# Side-chain swaps in a minibinder against a bacterial amidase

A tyrosine just beyond the end of a leucine-rich helix marked the binding site on the target, the N-acetylmuramoyl-L-alanine amidase of Terrabacteria group bacterium ANGP1. Every structure and outcome described here was computed, and none came from measurement.

Target sequence: MPEDYQIIDLTLTLPRNPNSPYTPRNMASIHWIVVHHSAGPPDQTPETIARFHVETRGWSGIGYNHLIYEDGRIFAGRPLDVLPACVKGHNEESLCICFVGDFSTLPPSRTAIAAGIWLTRLLRNAYPQIIGLRGHREMPDQATPCPGAAFDLAGYRAQAGMLA

Starting minibinder, 64 residues: DEDDIFTYRIRAFKVDGGYIFKVDVERRKKGKDKVKDISIIISPRPLNRLFAIIRLLIILLRLL

The predicted pose of the binder on its target:
């Protein structure tokens, strides 16, 4: 039996920019699952991340669709049927999963990776138009080390049964 | 209630032409250990709307 994970819904409760509504997108446009790291403390709360995106970046709300923590918790942040703010120039085709932490030198925990694989497989099964999975740095025209050098992207894709 | 926390579990079952999804929605009131479980079965074909349906359900449940 596949392991069941809980998703904690924050789509209605995280900080929002009152002057910038979310922009709808066609769900059929989503072709890539894109993994990120927050590049910050592994216990940074979803509220703190969302507040940074709204107050400092001026975005409509939290940029990522899902957050995954080192203990395996999964939060839903940006709804899937609106444009995220996670891959500059490529948001329309991207579904973004952020692993909370800095994975420049150490990888995410095995628990976080297991939760991410479960979520990735669920999304693949729900949205068969998704072509594959990439790290943020693997998307076209991105100048970033995200999701960190220690995030094993090839291993993650292999476990999730996803193409590059 | 804006302080309530909703979680959901999703199980996917392969069928001809796609998947059906069993979704168990749990509501936890802030400061309480009570768990309310509501189970639904979602077949999002042809609409590809699994998460949109879950979000609409949570919106409706907050009105209660």
């Amino acid at each position: 039996m596949p392991e069941d994970y809980q998703i904690i819904d924050l789509t209605l409760t995280l900080p929002r920019n009152p002057n910038s509504p979310y922009t709808p997108r066609n769900m059929a446009s989503i072709h890539w699952i894109v993994v990120h790291h927050s590049a910050g403390p592994p216990d940074q709360t979803p509220e703190t991340i969302a507040r940074f995106h709204v107050e400092t970046r001026g975005w409509s709300g939290i940029g990522y669709n899902h957050l995954i923590y080192e203990d395996g918790r999964i939060f839903a942040g940006r709804p899937l049927d609106v444009l995220p703010a996670c891959v500059k120039g490529h948001n329309e085709e991207s579904l973004c999963i952020c692993f909370v932490g800095d994975f420049s030198t150490l990888p995410p925990s095995r628990t976080a990776i297991a939760a991410g694989i479960w979520l990735t497989r669920l999304l693949r099964n729900a949205y068969p138009q998704i072509i594959g999975l990439r790290g943020h740095r693997e998307m076209p025209d991105q100048a970033t080390p995200c999701p960190g050098a220690a995030f094993d992207l090839a291993g993650y894709r292999a476990q999730a049964g996803m193409l590059a | 209630d804006e302080d309530d926390i909703f979680t959901y579990r999703i199980r996917a079952f392969k069928v001809d032409g796609g998947y059906i999804f069993k979704v168990d929605v749990e509501r936890r009131k802030k400061g309480k250990d009570k768990v309310k479980d509501i189970s639904i079965i979602i077949s999002p074909r042809p609409l590809n709307r699994l998460f949109a349906i879950i979000r609409l359900l949570i919106i409706l449940l907050r009105l209660l």

That tyrosine, Tyr127, joined target Leu80 and Leu123 around Phe51 of the binder's helix. Nearby, the binder's first strand paired with a target strand, Phe6 and Tyr8 making backbone hydrogen bonds to target Asp9 and Ile7. Each trial applied one or more swaps to the best design so far, called the template.

## 1. Arg9→Leu/Ala12→His

With Arg9→Leu/Ala12→His, the design ranked about the same, and the template was retained. On the first strand, Leu9 kept the arginine's contact with target Gln6 and also reached Asp4 and Tyr5. Where Ala12 had grazed target Asn125, histidine hydrogen-bonded to it and lay against Leu122. The added contacts brought no net predicted benefit.

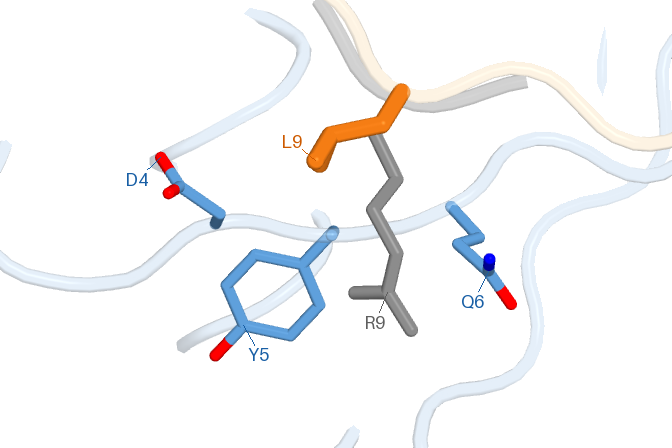
Arg9→Leu beside target Asp4, Tyr5 and Gln6, with the old side chain gray, the new one orange and target residues blue. Dashes in these pictures mark polar contacts in a single prediction; only those that persist from model to model count as bonds in the text.

## 2. Tyr19→Lys

Tyr19→Lys was predicted to destabilize the complex severely and was discarded. The tyrosine, on the second strand, had rested against target Asn125 and hydrogen-bonded to it. The variant could not be placed reliably on the target, leaving unclear why lysine fared so poorly in this background.

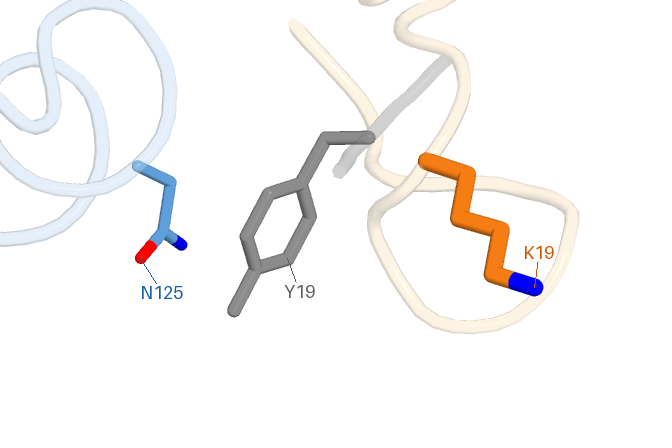
Tyr19→Lys near target Asn125, with the variant laid onto the earlier design's pose.

## 3. Ala12→Pro

Computed binding went up with Ala12→Pro, which entered the template. This first-strand position traded a glancing contact with target Asn125 for packing against Leu122, while binder Phe51 gained contact with target Ile7. Proline's nonpolar ring plausibly suited the leucine, and its restricted backbone may have helped seat the strand.

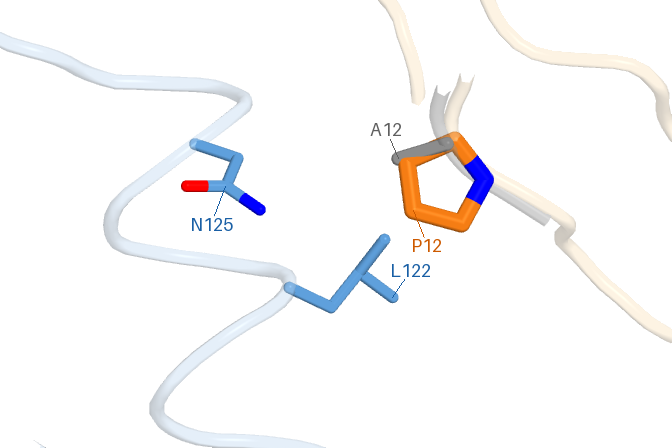
Ala12→Pro with target Leu122 and Asn125.

## 4. Leu47→Arg/Ile59→Lys

The pair Leu47→Arg/Ile59→Lys was predicted to be advantageous and was carried forward. Loop residue Leu47 had made no lasting target contact, and arginine only brushed target Met27. In the helix, Lys59 lay against target Leu12 as isoleucine had, presumably through its hydrocarbon stem.

Elsewhere, binder Arg55 gained a hydrogen bond to target Thr11. Contacts seen in the starting design also returned, between binder Thr7 and target Gln6 and between binder Asn48 and target Gln129. The benefit may have been indirect, and neither swap could be credited alone.

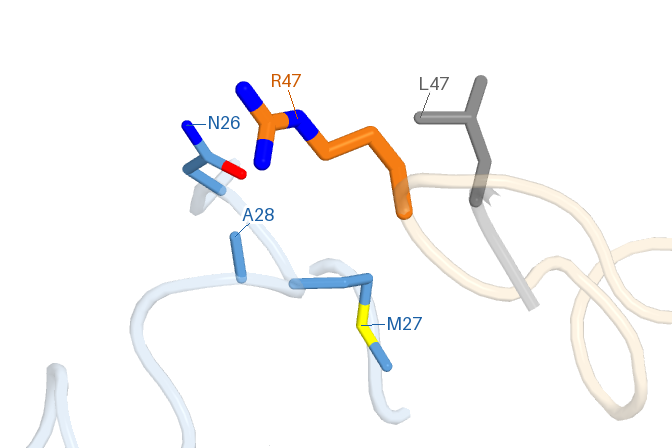
Leu47→Arg near target Asn26, Met27 and Ala28.

## 5. Thr7→Ser/Ala52→Pro

Thr7→Ser/Ala52→Pro was predicted to stabilize the complex, and both swaps were kept. Ser7 preserved the first strand's packing against target Gln6 and Ile8 and added a hydrogen bond to Gln6. In the helix, Ala52 had scarcely reached target Asp81, whereas proline sat against both Asp81 and Met27. Binder Arg49 also formed a salt bridge with that aspartate. Either region could have supplied the gain.

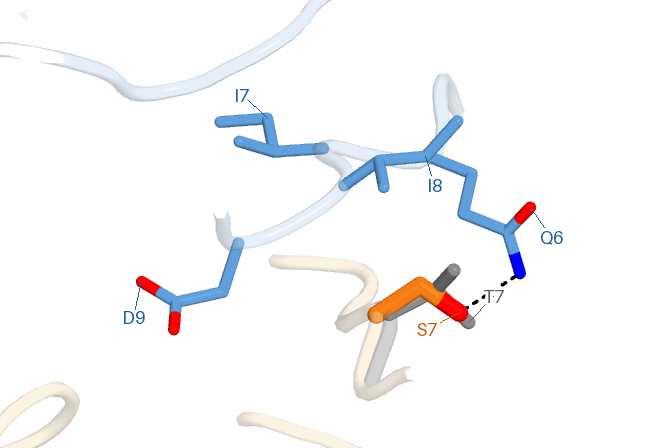
Thr7→Ser alongside target Gln6, Ile7, Ile8 and Asp9.

## 6. Glu2→Lys/Ile10→Val

Glu2→Lys/Ile10→Val left computed binding essentially level, so the template stood. Lys2, in the N-terminal loop, skimmed target Thr13, where glutamate had had no steady partner. Valine maintained the first strand's contact with target Leu122, suggesting that a smaller branched side chain sufficed. Binder Phe21 and Phe51 gained contacts with target Asn125 and Leu122, respectively, to no evident advantage.

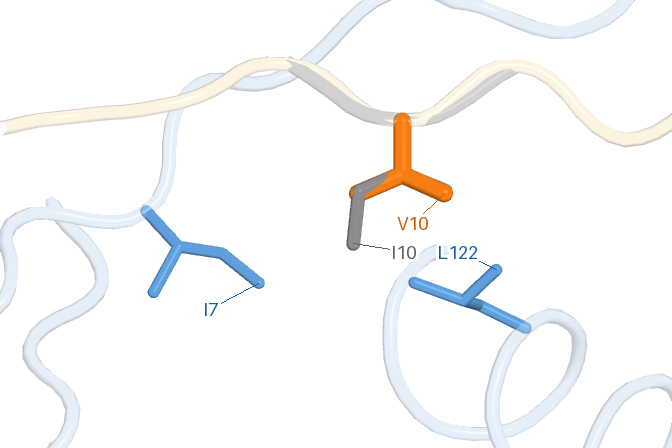
Ile10→Val with target Ile7 and Leu122.

## 7. Phe21→Leu/Phe51→Tyr

The Phe21→Leu/Phe51→Tyr variant was expected to be a much weaker binder and was dropped. Phe21, on the second strand, had covered target Leu122 and Ala126, while Phe51 had nestled among target Ile7, Leu80, Leu123 and Tyr127. No dependable binding arrangement emerged after the swaps. Leucine may have underfilled the hydrophobic interface, or the tyrosine hydroxyl may have been costly to bury, but the trial did not separate these possibilities.

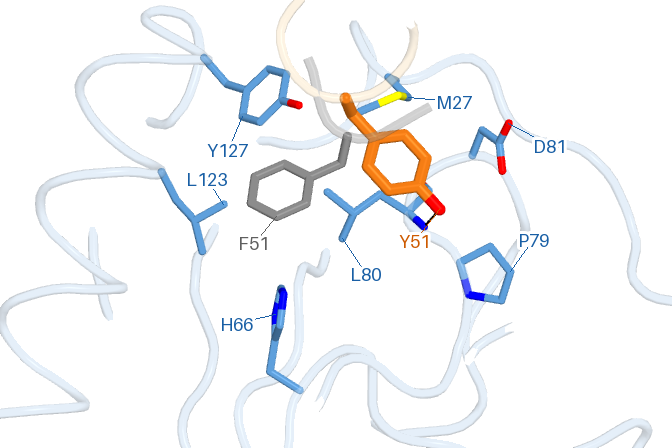
Phe51→Tyr among target residues including Leu80, Leu123 and Tyr127.

## 8. Tyr8→Gly

Computed binding went down sharply with Tyr8→Gly, which was not adopted. Tyr8 had both packed against target Ile7 and paired with its backbone, and without it the binder's placement became uncertain. Glycine can still make backbone hydrogen bonds, so the likelier causes were lost packing and a more flexible strand.

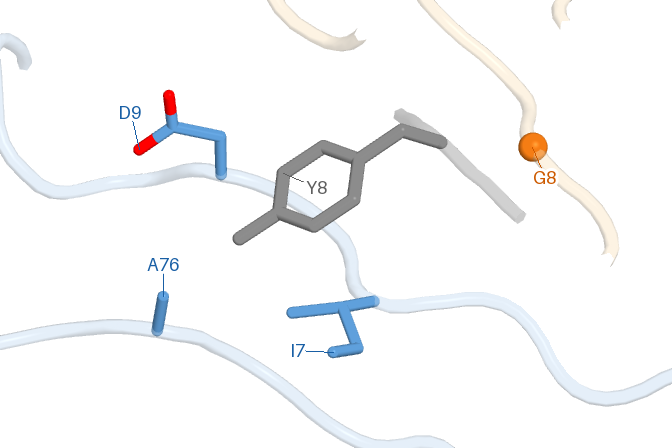
Tyr8→Gly with target Ile7, Asp9 and Ala76.

## 9. Arg62→Leu

Arg62→Leu ranked far worse, leaving the template unchanged. The arginine, near the end of the helix, had only fringed target Asp9, Leu12 and Thr13, yet the variant yielded no trustworthy model of the complex. Positive charge near the aspartate may have mattered, but such faint contacts did not explain so large a loss.

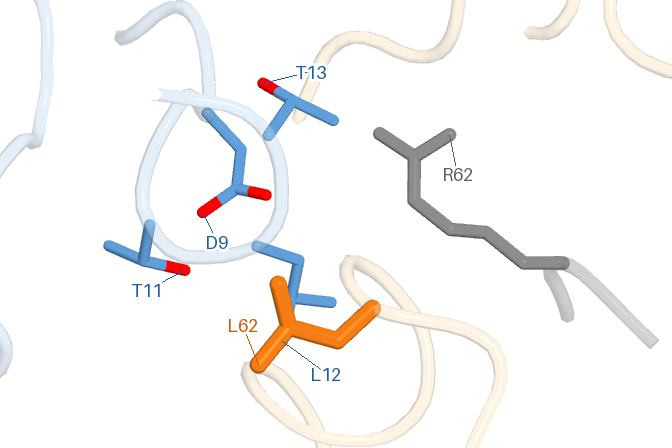
Arg62→Leu superimposed on the earlier design's pose, near target Asp9, Thr11, Leu12 and Thr13.

## 10. Tyr19→Lys/Ser43→Pro/Pro46→Leu/Leu60→Ile

The combination Tyr19→Lys/Ser43→Pro/Pro46→Leu/Leu60→Ile ranked better and became the template. Lys19 reproduced the tyrosine's packing and hydrogen bond with target Asn125. Loop positions 43 and 46 and helix position 60 had no persistent target contact before or after. Binder Arg47 settled against target Ala126 and Pro128, and binder Phe21 against target Asn125, although Phe51 lost a backbone hydrogen bond to target Tyr127.

Lysine at position 19 had been predicted to be highly damaging in trial 2, so its effect evidently depended on context. The accompanying swaps, or those adopted in between, may have accommodated it.

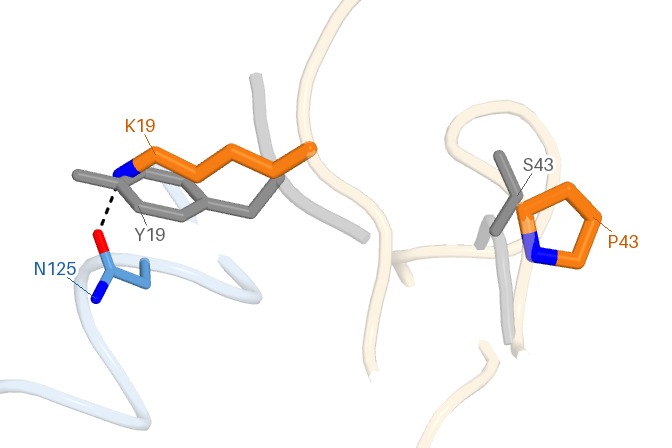
Tyr19→Lys/Ser43→Pro, drawn with target Asn125.

## 11. Asp1→Ser/Ile10→Val/Arg28→Lys/Asn48→Leu

Asp1→Ser/Ile10→Val/Arg28→Lys/Asn48→Leu was expected to give a stronger binder, and all four swaps were retained. In the loop before the helix, Leu48 kept the asparagine's contact with target Tyr127 and extended to Met27 and Ala28, a nonpolar patch suited to leucine. Val10 still met target Leu122, and positions 1 and 28 remained unengaged. Binder Pro12 gained contact with target Asn125, while binder Arg11 stopped packing against target Asp4. Leu48 offered the most direct explanation, though it was never tested alone.

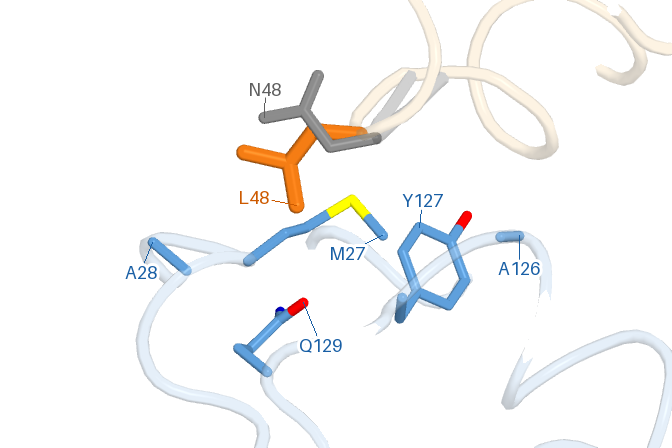
Asn48→Leu with target Met27, Ala28, Ala126, Tyr127 and Gln129.

## 12. Tyr8→Trp/Arg9→Pro/Leu48→Phe/Arg49→Met

Tyr8→Trp/Arg9→Pro/Leu48→Phe/Arg49→Met was predicted to be highly damaging and was rejected. The binder's position could no longer be assigned with confidence. Arg9 and Arg49 had formed salt bridges with target Asp4 and Asp81, which neither replacement could supply. Proline may also have distorted the paired strand, and the larger rings at positions 8 and 48 may have crowded target Ile7 and the patch around Tyr127. No single cause could be identified.

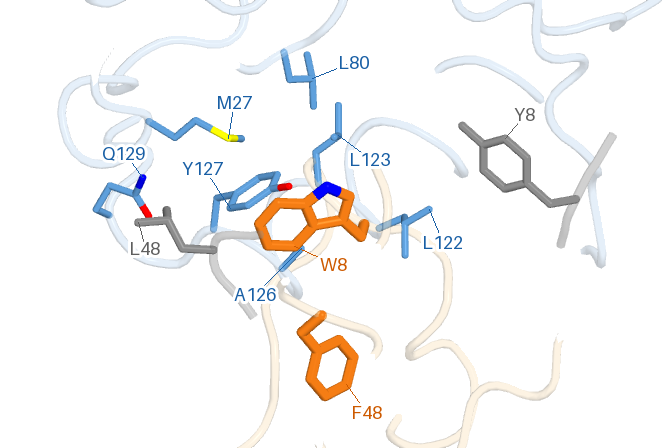
Leu48→Phe/Tyr8→Trp overlaid on the earlier design's pose, with target residues including Met27, Leu122 and Tyr127.

## 13. Leu56→Phe

Leu56→Phe was predicted to be tolerated, without a gain that would change the template. Neither side chain at this helix position engaged the target steadily, so the extra hydrophobic surface apparently had nothing to bind.

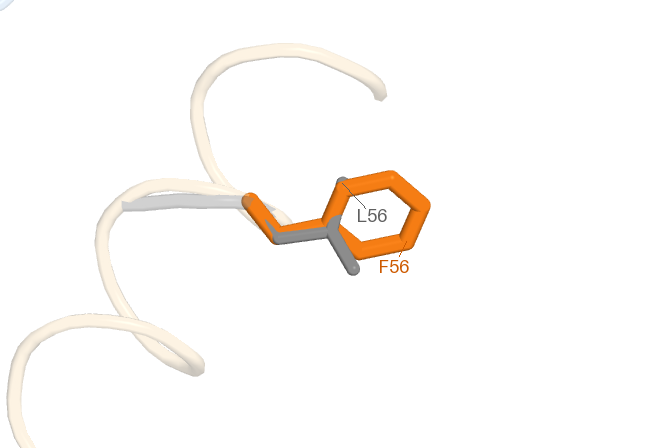
Leu56→Phe, with no target residue close enough to draw.

## 14. Phe6→Met/Lys19→Gln/Arg49→Tyr/Ile58→Arg

After Phe6→Met/Lys19→Gln/Arg49→Tyr/Ile58→Arg, computed binding went down steeply, and the swaps were set aside. Met6 preserved the backbone hydrogen bond to target Asp9. From the helix, Arg58 added a salt bridge to that aspartate and packing against target Leu12. However, Gln19 lost the hydrogen bond to target Asn125, and Tyr49 gave up the salt bridge to target Asp81, which binder Arg55 took over.

Among other shifts, binder Pro12, Lys34 and Phe51 parted from target Asn125, Gln6 and Ile7, respectively. The scattered losses seemingly outweighed the gains, with no one swap demonstrably responsible.

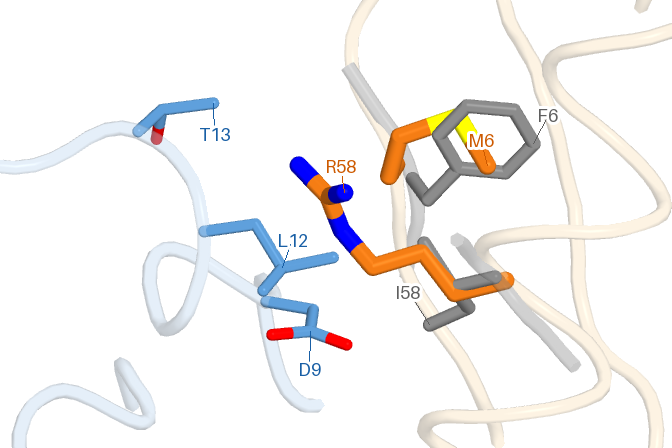
Ile58→Arg/Phe6→Met near target Asp9, Leu12 and Thr13.

## 15. Glu2→Lys/Ile40→Leu

The design carrying Glu2→Lys/Ile40→Leu ranked about level with the template and did not replace it. Lysine lost the glutamate's marginal contact with target Thr13, and position 40, on the third strand, stayed out of the interface. As in trial 6, the charge at position 2 appeared to matter little.

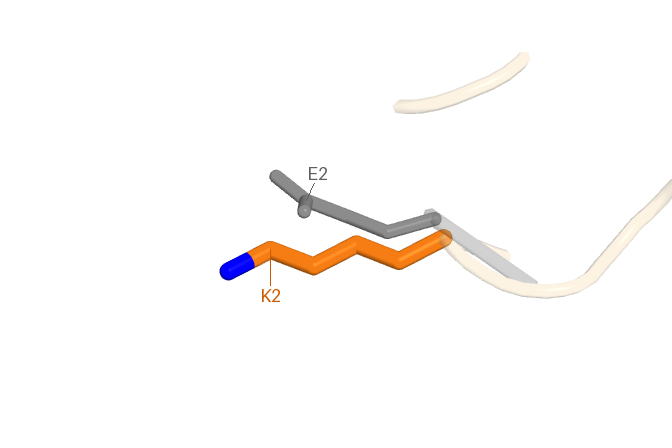
Glu2→Lys, with no target residue within drawing range.

## 16. Asp24→Thr

Asp24→Thr was predicted to destabilize the complex and was not kept. Neither residue at this second-strand position held a target contact. Binder Tyr8 and Arg9 gained packing against target Asp9 and Asp4, but binder Lys34 lost its hydrogen bond to target Gln6, and binder Phe51 and Arg55 lost packing against target Ile7 and Thr11. Any mechanism was presumably indirect, perhaps a shift within the binder's own sheet.

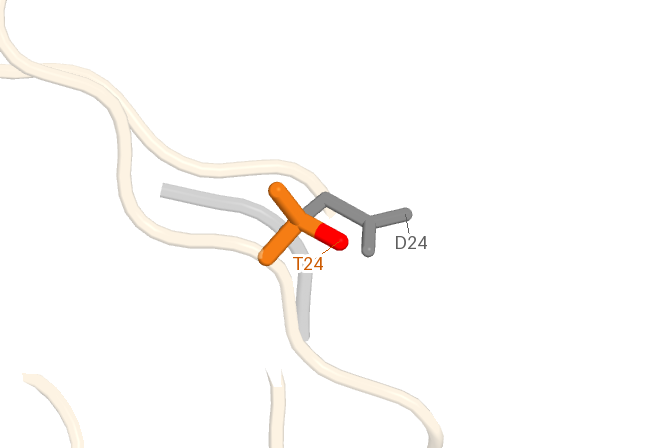
Asp24→Thr, with no target residue near enough to appear.

## The resulting design and the target's preferences

The best design was the one from trial 11, which ranked far better than the start. It combined the swaps of trials 3, 4, 5, 10 and 11, and its interface was predicted with confidence.

Final sequence: SEDDIFSYRVRPFKVDGGKIFKVDVERKKKGKDKVKDISIIIPPRLRLRLFPIIRLLIKILRLL

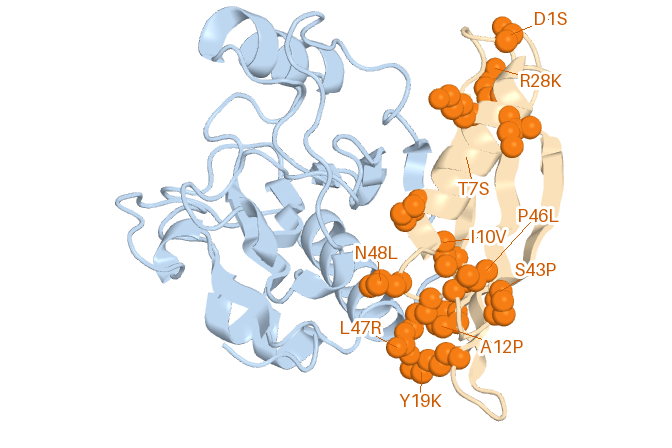
The whole final complex, with the target pale blue, the binder pale orange and side chains that differ from the start as orange spheres.

The predictions favored a binder strand paired with target Ile7 and Asp9 through positions 8 and 6, with tyrosine at 8 and a small hydrogen-bonding residue at 7 facing target Gln6. Beside it they favored a hydrophobic center, with Phe51 among target Ile7, Leu80, Leu123 and Tyr127, and with Phe21 and a branched aliphatic residue at 10 over target Leu122. The best-ranked design extended this packing to target Met27 through Leu48 and Pro52, and to target Asn125 through Pro12.

Around that center, the favored side chains were largely basic. Binder Arg9 and Arg11 paired with target Asp4, binder Arg49 with target Asp81, and binder Arg55 with target Thr11. Position 19 fared best when it both packed against and hydrogen-bonded to target Asn125, as tyrosine did and lysine could in a suitable background.

The predictions argued against glycine at binder position 8, leucine at 62 and threonine at 24, although the original residues at the last two had little or no target contact. Less certainly, because the swaps came in groups, they disfavored altering the central phenylalanines, placing proline at position 9, or removing the arginines that paired with target Asp4 and Asp81.